Substitutions in a minibinder against maltose alpha-D-glucosyltransferase

The binder covers a surface of Actinomycetes maltose alpha-D-glucosyltransferase made up of a helix bearing nonpolar and basic side chains, several strands rich in aromatic residues, and the loops beside them. It is a 66-residue minibinder that lays two helices across this surface. The structures described here and the effect of every sequence change are computed predictions, not measurements.

Target sequence: MSSPASLLHWTRRMIEIRKQNPAFGLGSYTELPSSNPAVLAFLREYGDDLVLCVHNFSRFAQPTELDLRAYHARHPVELIGGVRFPAIGELPYLLTLAGHGFYWFRLRKEAQ

Starting binder sequence: SPVYTEEELVELWEDYLKKFGKLSDYVDDVLKNDINDKAAVAKVMDEPRYMPALRERLLDIADEVL

The two are predicted to dock like this:
Amino acid sequence: MSSPASLLHWTRRMIEIRKQNPAFGLGSYTELPSSNPAVLAFLREYGDDLVLCVHNFSRFAQPTELDLRAYHARHPVELIGGVRFPAIGELPYLLTLAGHGFYWFRLRKEAQ
Amino acid sequence: SPVYTEEELVELWEDYLKKFGKLSDYVDDVLKNDINDKAAVAKVMDEPRYMPALRERLLDIADEVL
């Protein structure tokens, strides 16, 4: 159970992230097929801003495999924590999410 | 269009979290009891679509308040 102050702080943080990533407000929406009915994955894209959102609706940890081959050589980087995930390749992209967990990733091109 | 106070925004988010909790319970029931029940699985797949859209709408409202 969240306190009102915690919800307001969380909302302000989410708004700041949205303002920094135009894909959220201006971008397209493409749902990715999910082999796990508990997990929803979708992409938002606006120009060079490409965001992948993955949400686990179960209270238990859940895996998903995503077909991200169209984004080969990009790496997911968490928008909230800044953590860099392994580069996208030709194999299904495996993610494991904690119960009620989610990721918001920017899919960044390899450093030049 | 409606202008929400910060207190009203908090109430909207609490309602969202309550609905999310119910969706989570339903998802867990399907996974626990019968993953092969295609009708139950289809309902789970349909429900997540509403939650992202609702979240986006709440964040749009919050952008106007905050």
């Amino acid at each position: 159970m969240s306190s009102p102050a915690s919800l307001l702080h969380w909302t302000r943080r989410m708004i700041e992230i949205r303002k920094q990533n135009p894909a959220f407000g201006l971008g397209s929406y493409t749902e990715l097929p999910s082999s796990n009915p508990a997990v929803l994955a979708f992409l938002r894209e606006y120009g060079d801003d490409l965001v992948l959102c993955v949400h686990n609706f179960s209270r238990f940890a859940q895996p998903t495999e995503l077909d991200l081959r169209a984004y080969h050589a990009r790496h997911p980087v968490e928008l909230i924590g800044g953590v860099r995930f392994p580069a996208i390749g030709e194999l299904p992209y495996l993610l494991t999410l904690a119960g009620h967990g989610f990721y918001w990733f920017r899919l960044r091109k390899e450093a030049q | 269009s409606p202008v929400y106070t910060e207190e009203e925004l908090v109430e909207l988010w609490e309602d969202y979290l309550k609905k999310f909790g119910k969706l989570s319970d339903y998802v867990d029931d399907v996974l626990k009891n019968d993953i092969n029940d295609k009708a139950a699985v289809a309902k789970v797949m349909d429900e997540p679509r509403y939650m992202p859209a609702l979240r986006e709408r709440l964040l749009d409202i919050a952008d106007e308040v905050l």

Each design makes one substitution in the running best, which at first is the starting binder.

Here is what M51I does to this binder: it lowers predicted affinity. M51, on the binder's second helix, rests against F57 in a target loop, and with isoleucine there the complex has no reliable predicted arrangement. The shorter, branched side chain may support that contact less well in the starting binder, so methionine stays.

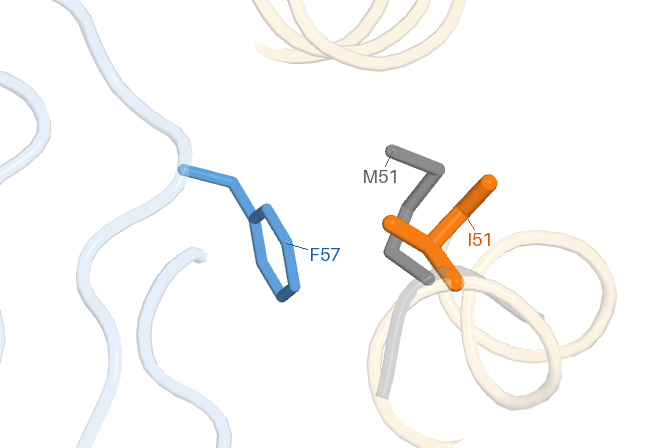
M51I beside target F57, with the old side chain in gray, the new one in orange and the target residue in blue. These views use one predicted model apiece and draw its polar contacts as dashes; some don't hold up in repeat predictions, and the text doesn't count them.

The binder bearing D28E is predicted to underperform the running best. D28, on the first helix, hydrogen bonds to target S58 and the backbone of target R59, forms a salt bridge with R59 and lies against target F60. Glutamate keeps the charge, yet the variant cannot be placed with confidence. Its extra methylene probably carries the carboxylate beyond these closely spaced partners.

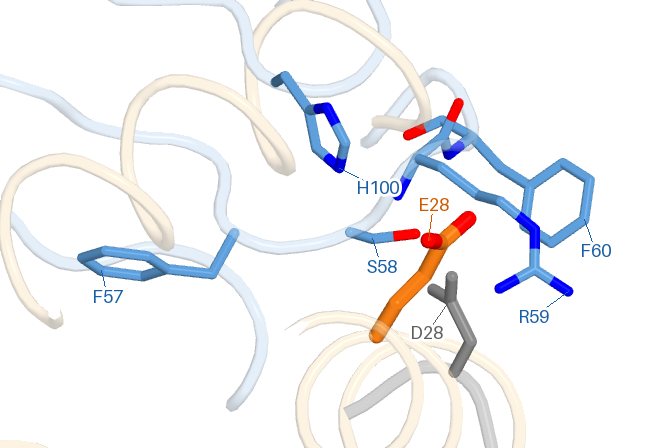
D28E, with the variant laid onto the earlier design's pose, near target F57, S58, R59, F60 and H100.

Seemingly, the E56F variant's modelled affinity is lower than that of the running best. E56, on the second helix, makes a salt bridge with target R18. Phenylalanine cannot supply that charge pairing, which is a likely cause, although the variant's position is too uncertain to say what the ring touches.

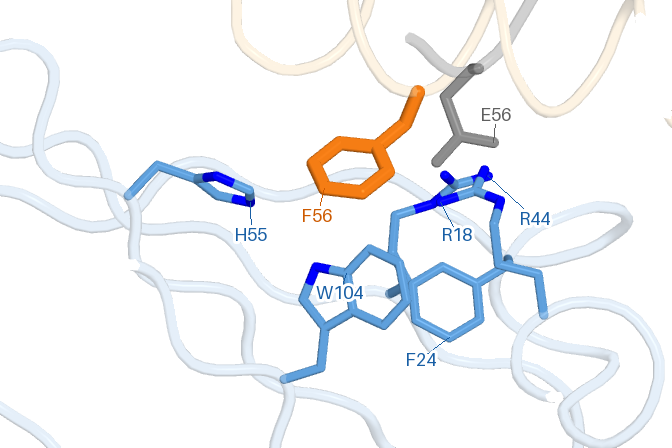
E56F with target R18, F24, R44, H55 and W104.

In the predictions, D63A appears to compromise binding. D63 lies near the end of the second helix against target I15, and the alanine variant has no well-defined placement. The neighboring target residues R18 and K19 are basic, so removing an acid may cost electrostatic attraction as well as packing.

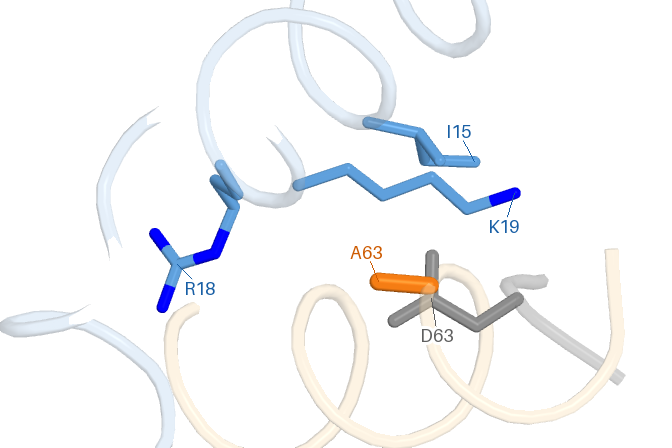
D63A with target I15, R18 and K19.

What P48G does to this binder is raise its predicted affinity by a wide margin. P48 sits within the second helix against target F57, whereas glycine only grazes target L40 and F57. The gains come elsewhere: binder V27 and P52 now meet F57, and binder R55 reaches target F102. Removing the proline ring plausibly lets the helix settle so that other residues can engage. This design becomes the running best.

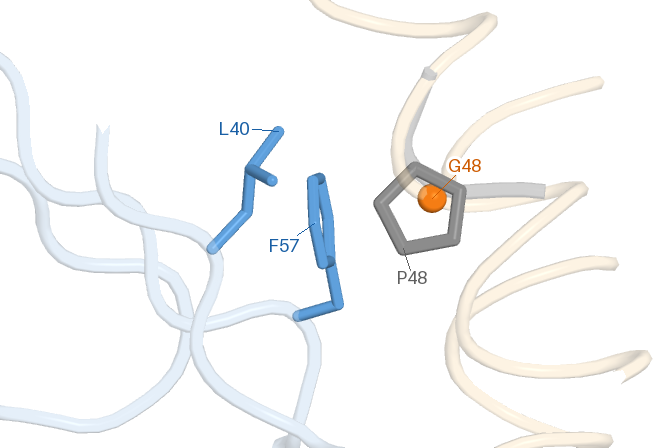
P48G with target L40 and F57.

The binder bearing M51I, now alongside G48, is predicted to perform like the running best. Isoleucine lies against target F57 just as methionine does. The same substitution was unfavorable in the starting binder, which suggests that a better-seated interface can absorb a change that a weaker one cannot. M51 is kept.

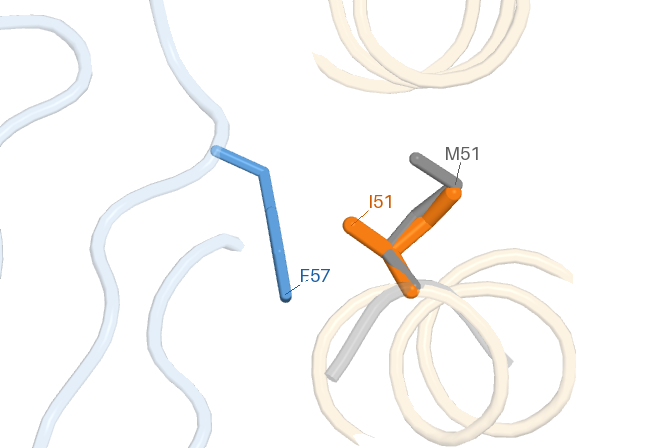
M51I in the G48 binder, with target F57.

The S24Y variant's computed affinity seems far lower than that of the running best. S24, on the first helix, tucks against target H100 and hydrogen bonds both to it and to the backbone of target F57. With tyrosine, no dependable binding arrangement emerges. Its hydroxyl sits at the far end of a large ring, which probably cannot fit where serine makes these short-range bonds.

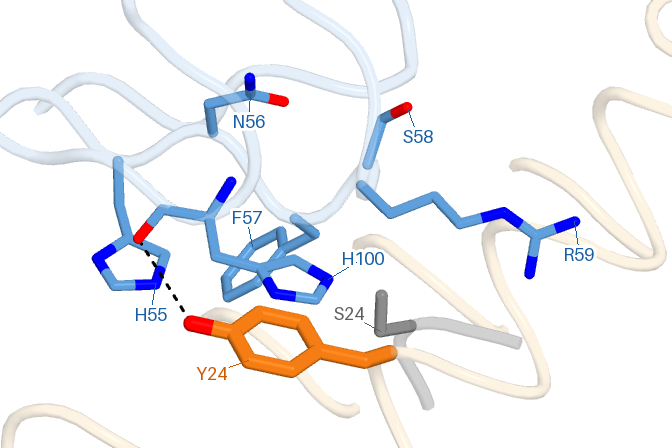
S24Y with target H55, N56, F57, S58, R59 and H100.

As modelled, L31F appears to compromise binding severely. L31, on the first helix, only brushes target N36, P37, A38, S58 and Q62, and the phenylalanine variant cannot be positioned reliably. Light contact need not mean spare room: a rigid ring may be too wide for the gap between these target residues.

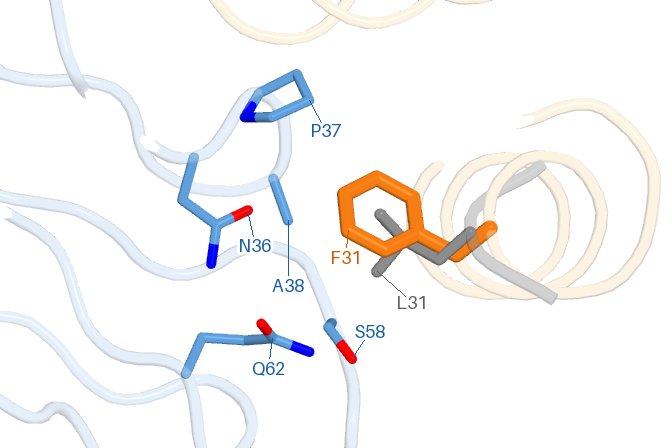
L31F with target N36, P37, A38, S58 and Q62.

The effect of M45R on this binder is to raise predicted affinity. M45, on the second helix, leans on target P37. Arginine preserves that contact and adds a hydrogen bond to the backbone of target S34, while binder V44 also comes against P37. The benefit may come from a side chain whose long stem can pack while its tip donates to an exposed loop backbone. M45R joins P48G in the running best.

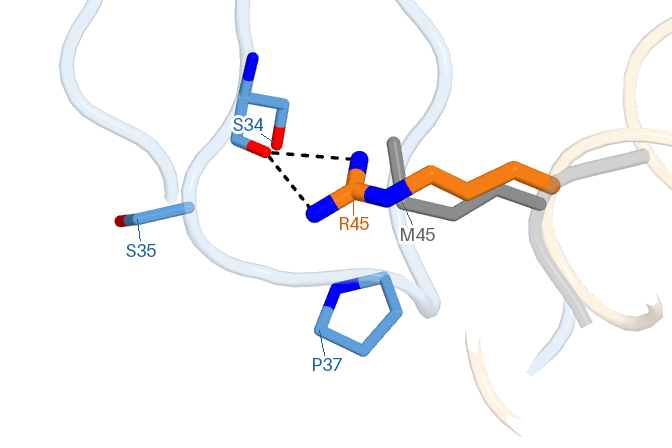
M45R with target S34, S35 and P37.

The binder bearing R55M is expected to perform about as well as the running best. R55, on the second helix, lies against target F102, while methionine meets target W10 and W104 instead. Nearby, binder E56 gains a salt bridge with target R44 and loses its packing against target R18. These exchanges seem to cancel, and R55 stays.

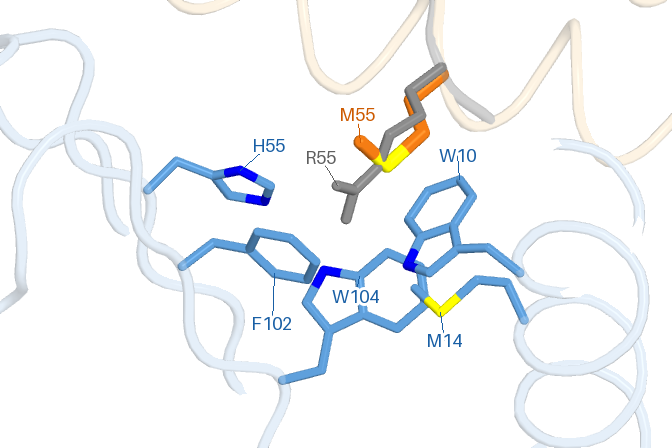
R55M with target W10, M14, H55, F102 and W104.

Compared with the running best, the V41F variant seemingly has lower predicted affinity. V41, on the second helix, touches target P37, and phenylalanine spreads across target S35, N36 and P37. Binder R45, however, leaves target S34 and P37 for a salt bridge with target E31 and hydrogen bonds to the backbone of target N36 and V39. The ring may displace the arginine from a better position, so its broader contact brings no benefit.

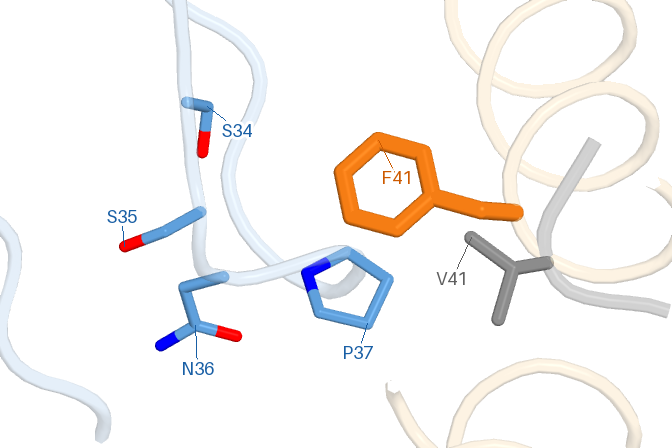
V41F with target S34, S35, N36 and P37.

In the predictions, E56D appears to be neutral. Binder E56 both lies along target R18 and pairs with its charge. The shorter aspartate gives up the packing but forms salt bridges with target R18 and R44. Taken with E56F, this suggests that negative charge matters more here than length. E56 is retained.

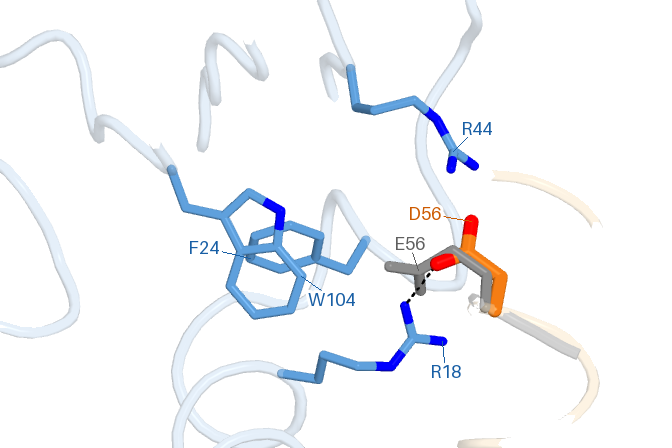
E56D with target R18, F24, R44 and W104.

Here is what L9F does to this binder: it leaves predicted affinity about unchanged. L9, early in the first helix, contacts target L8, and phenylalanine extends to target L7 and T11 as well. In exchange, binder V10 loses touch with target P4 and L8, and binder W13 loses its hydrogen bond to T11. The ring apparently gains at its neighbors' expense, and it is not carried forward.

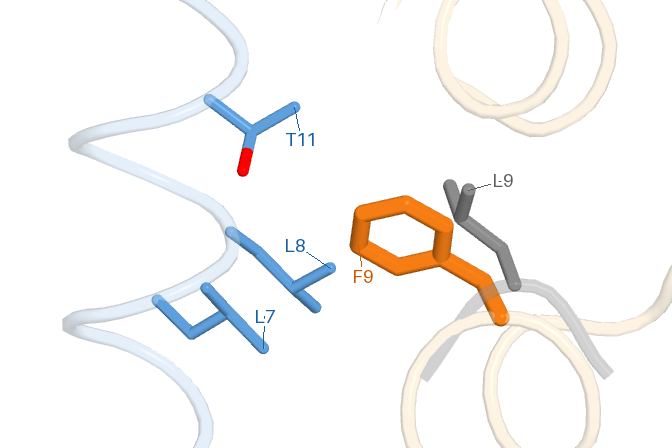
L9F with target L7, L8 and T11.

The binder bearing V41G is predicted to fall far short of the running best. Glycine keeps no stable contact where valine met target P37, and binder I35 and V44 lose that proline too. Binder R45 shifts from the backbone of target S34 to that of target P37 and V39. Valine probably holds together a nonpolar cluster around P37, and glycine may also loosen the helix. With phenylalanine also unfavorable, a modest side chain seems to suit this position.

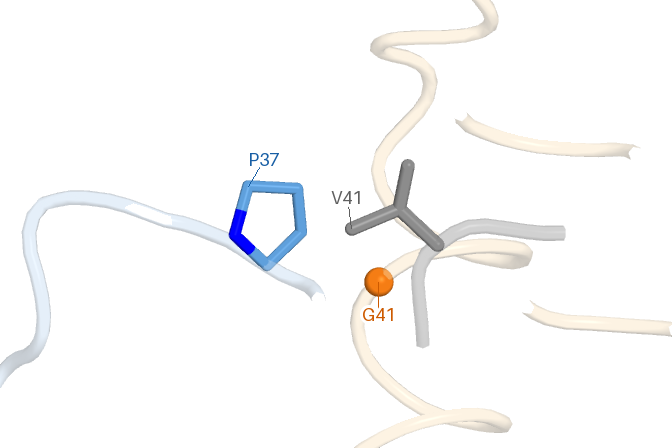
V41G with target P37.

Seemingly, the I35F variant's computed affinity is about the same as that of the running best. I35, in the loop between the binder's helices, rests on target P37. Phenylalanine covers both P37 and target A38, but binder L31 loses its contact with P37. The loop appears to have room for a ring without profiting from it, and I35 remains.

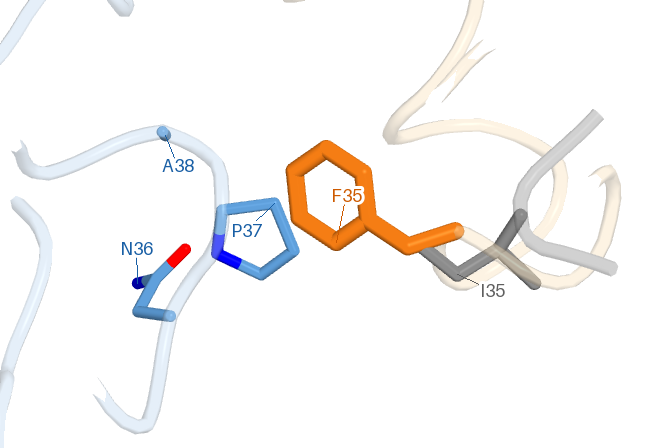
I35F with target N36, P37 and A38.

As modelled, G48F appears to weaken binding greatly. Where glycine hardly meets the target, phenylalanine presses against target P37, A38 and F57. Meanwhile binder L23 comes away from F57, binder V44 comes away from P37, and binder R45 trades target S34 for target E31 and the V39 backbone. The ring may act as a wedge, which agrees with glycine also ranking above proline here.

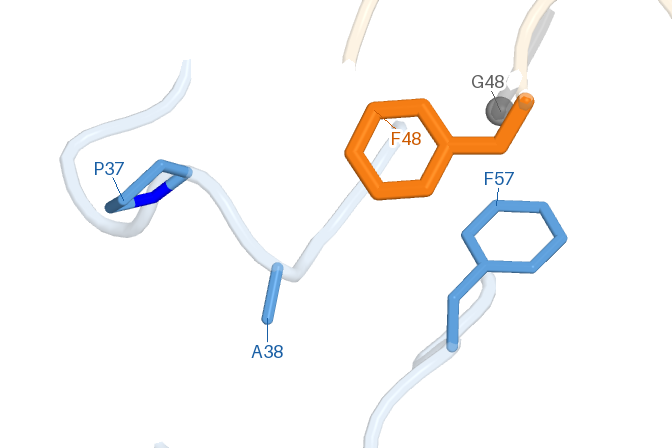
G48F with target P37, A38 and F57.

What V44Y does to this binder is lower its predicted affinity sharply. V44, on the second helix, sits against target P37, and tyrosine keeps that contact while adding a hydrogen bond to the proline's backbone. Yet binder L31 and V41 both lose P37, and binder R45 moves from target S34 to target E31 and the backbone of P37 and V39. The new bonds probably cannot repay the disruption of the cluster by so large a residue.

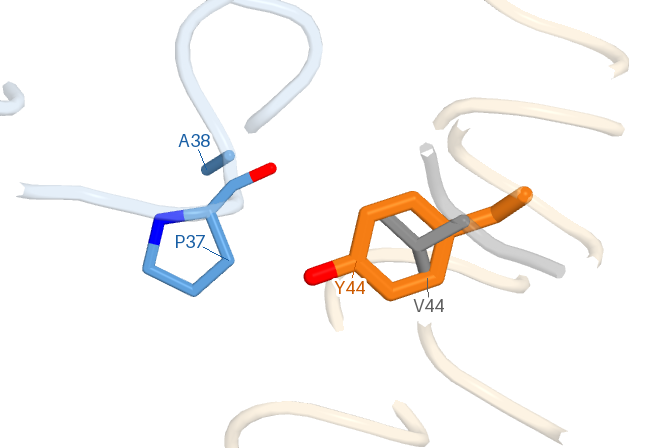
V44Y with target P37 and A38.

The binder bearing P52V is predicted to outperform the running best. Position 52, on the second helix, faces target L40, F42, H55 and F57 with either residue. With valine, binder R49 packs against L40 and binder L59 reaches target W104, though binder E56 loses its packing on target R18. Valine suits this largely nonpolar patch and restores the backbone NH that proline lacks, which may give a more regular helix. P52V is carried into the running best.

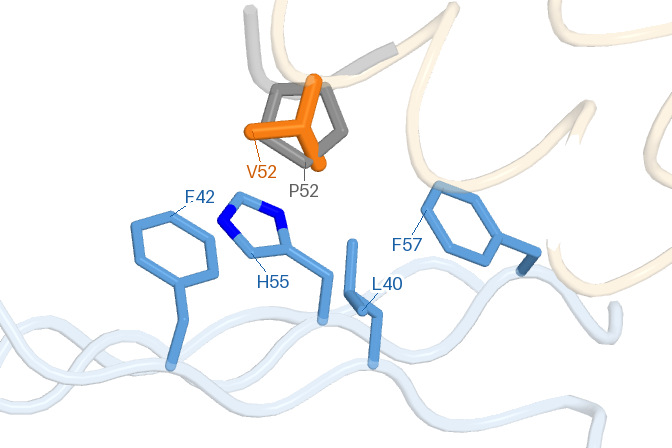
P52V with target L40, F42, H55 and F57.

The L66W variant's modelled affinity seems level with that of the running best. L66, the binder's last residue, lies against target L8, T11 and R12, and tryptophan adds target I15. Binder E6 gains contact with L8, while binder W13 loses its packing on T11. The chain end seems to tolerate the bulk without a net gain, so L66 stays.

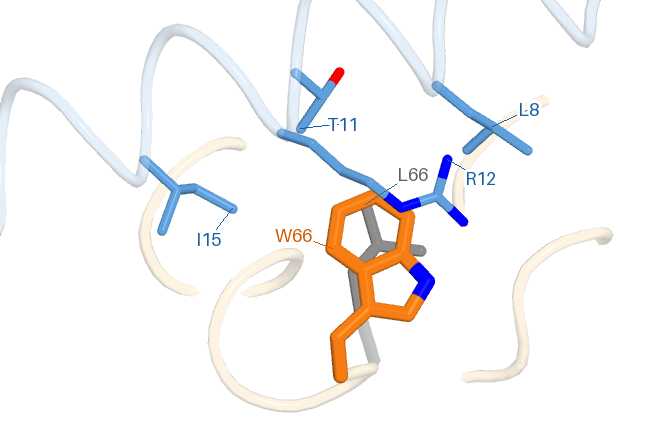
L66W with target L8, T11, R12 and I15.

The best design overall combines M45R, P48G and P52V. It is predicted to bind far better than the starting binder, and its interface is modelled with confidence.

Final binder sequence: SPVYTEEELVELWEDYLKKFGKLSDYVDDVLKNDINDKAAVAKVRDEGRYMVALRERLLDIADEVL

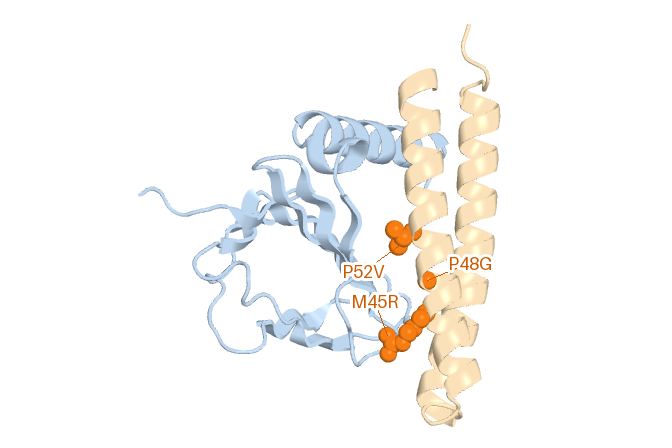
The whole final complex, with the target in pale blue, the binder in pale orange and the side chains that differ from the start as orange spheres.

The predictions favor a binder that fits closely around target F57 and P37. Binder F20, L23, V27 and V52 surround F57. Along the second helix, glycine is preferred to proline or phenylalanine at position 48, and valine to proline at 52. Binder L31, I35, V41 and V44 enclose P37 with medium-sized aliphatic side chains, and arginine at 45 adds a hydrogen bond to the backbone of target S34. Every design that moves the arginine off that backbone ranks lower, although each changes other contacts too.

Among the polar contacts, the predictions favor short side chains facing the target loop from F57 to F60, with serine at binder position 24 and aspartate at 28. They also favor acids facing target R18 and K19: glutamate or aspartate at binder position 56 and aspartate at 63, alongside binder D60. Binder positions 9, 35, 55 and 66 accept the nonpolar replacements tried without gaining from them, as does 51 once G48 is present. The changes to avoid, as modelled, are aromatic rings at binder positions 24, 31, 41, 44 and 48, removal of the side chain at 41, a longer acid at 28, and loss of the charge at 56 or 63.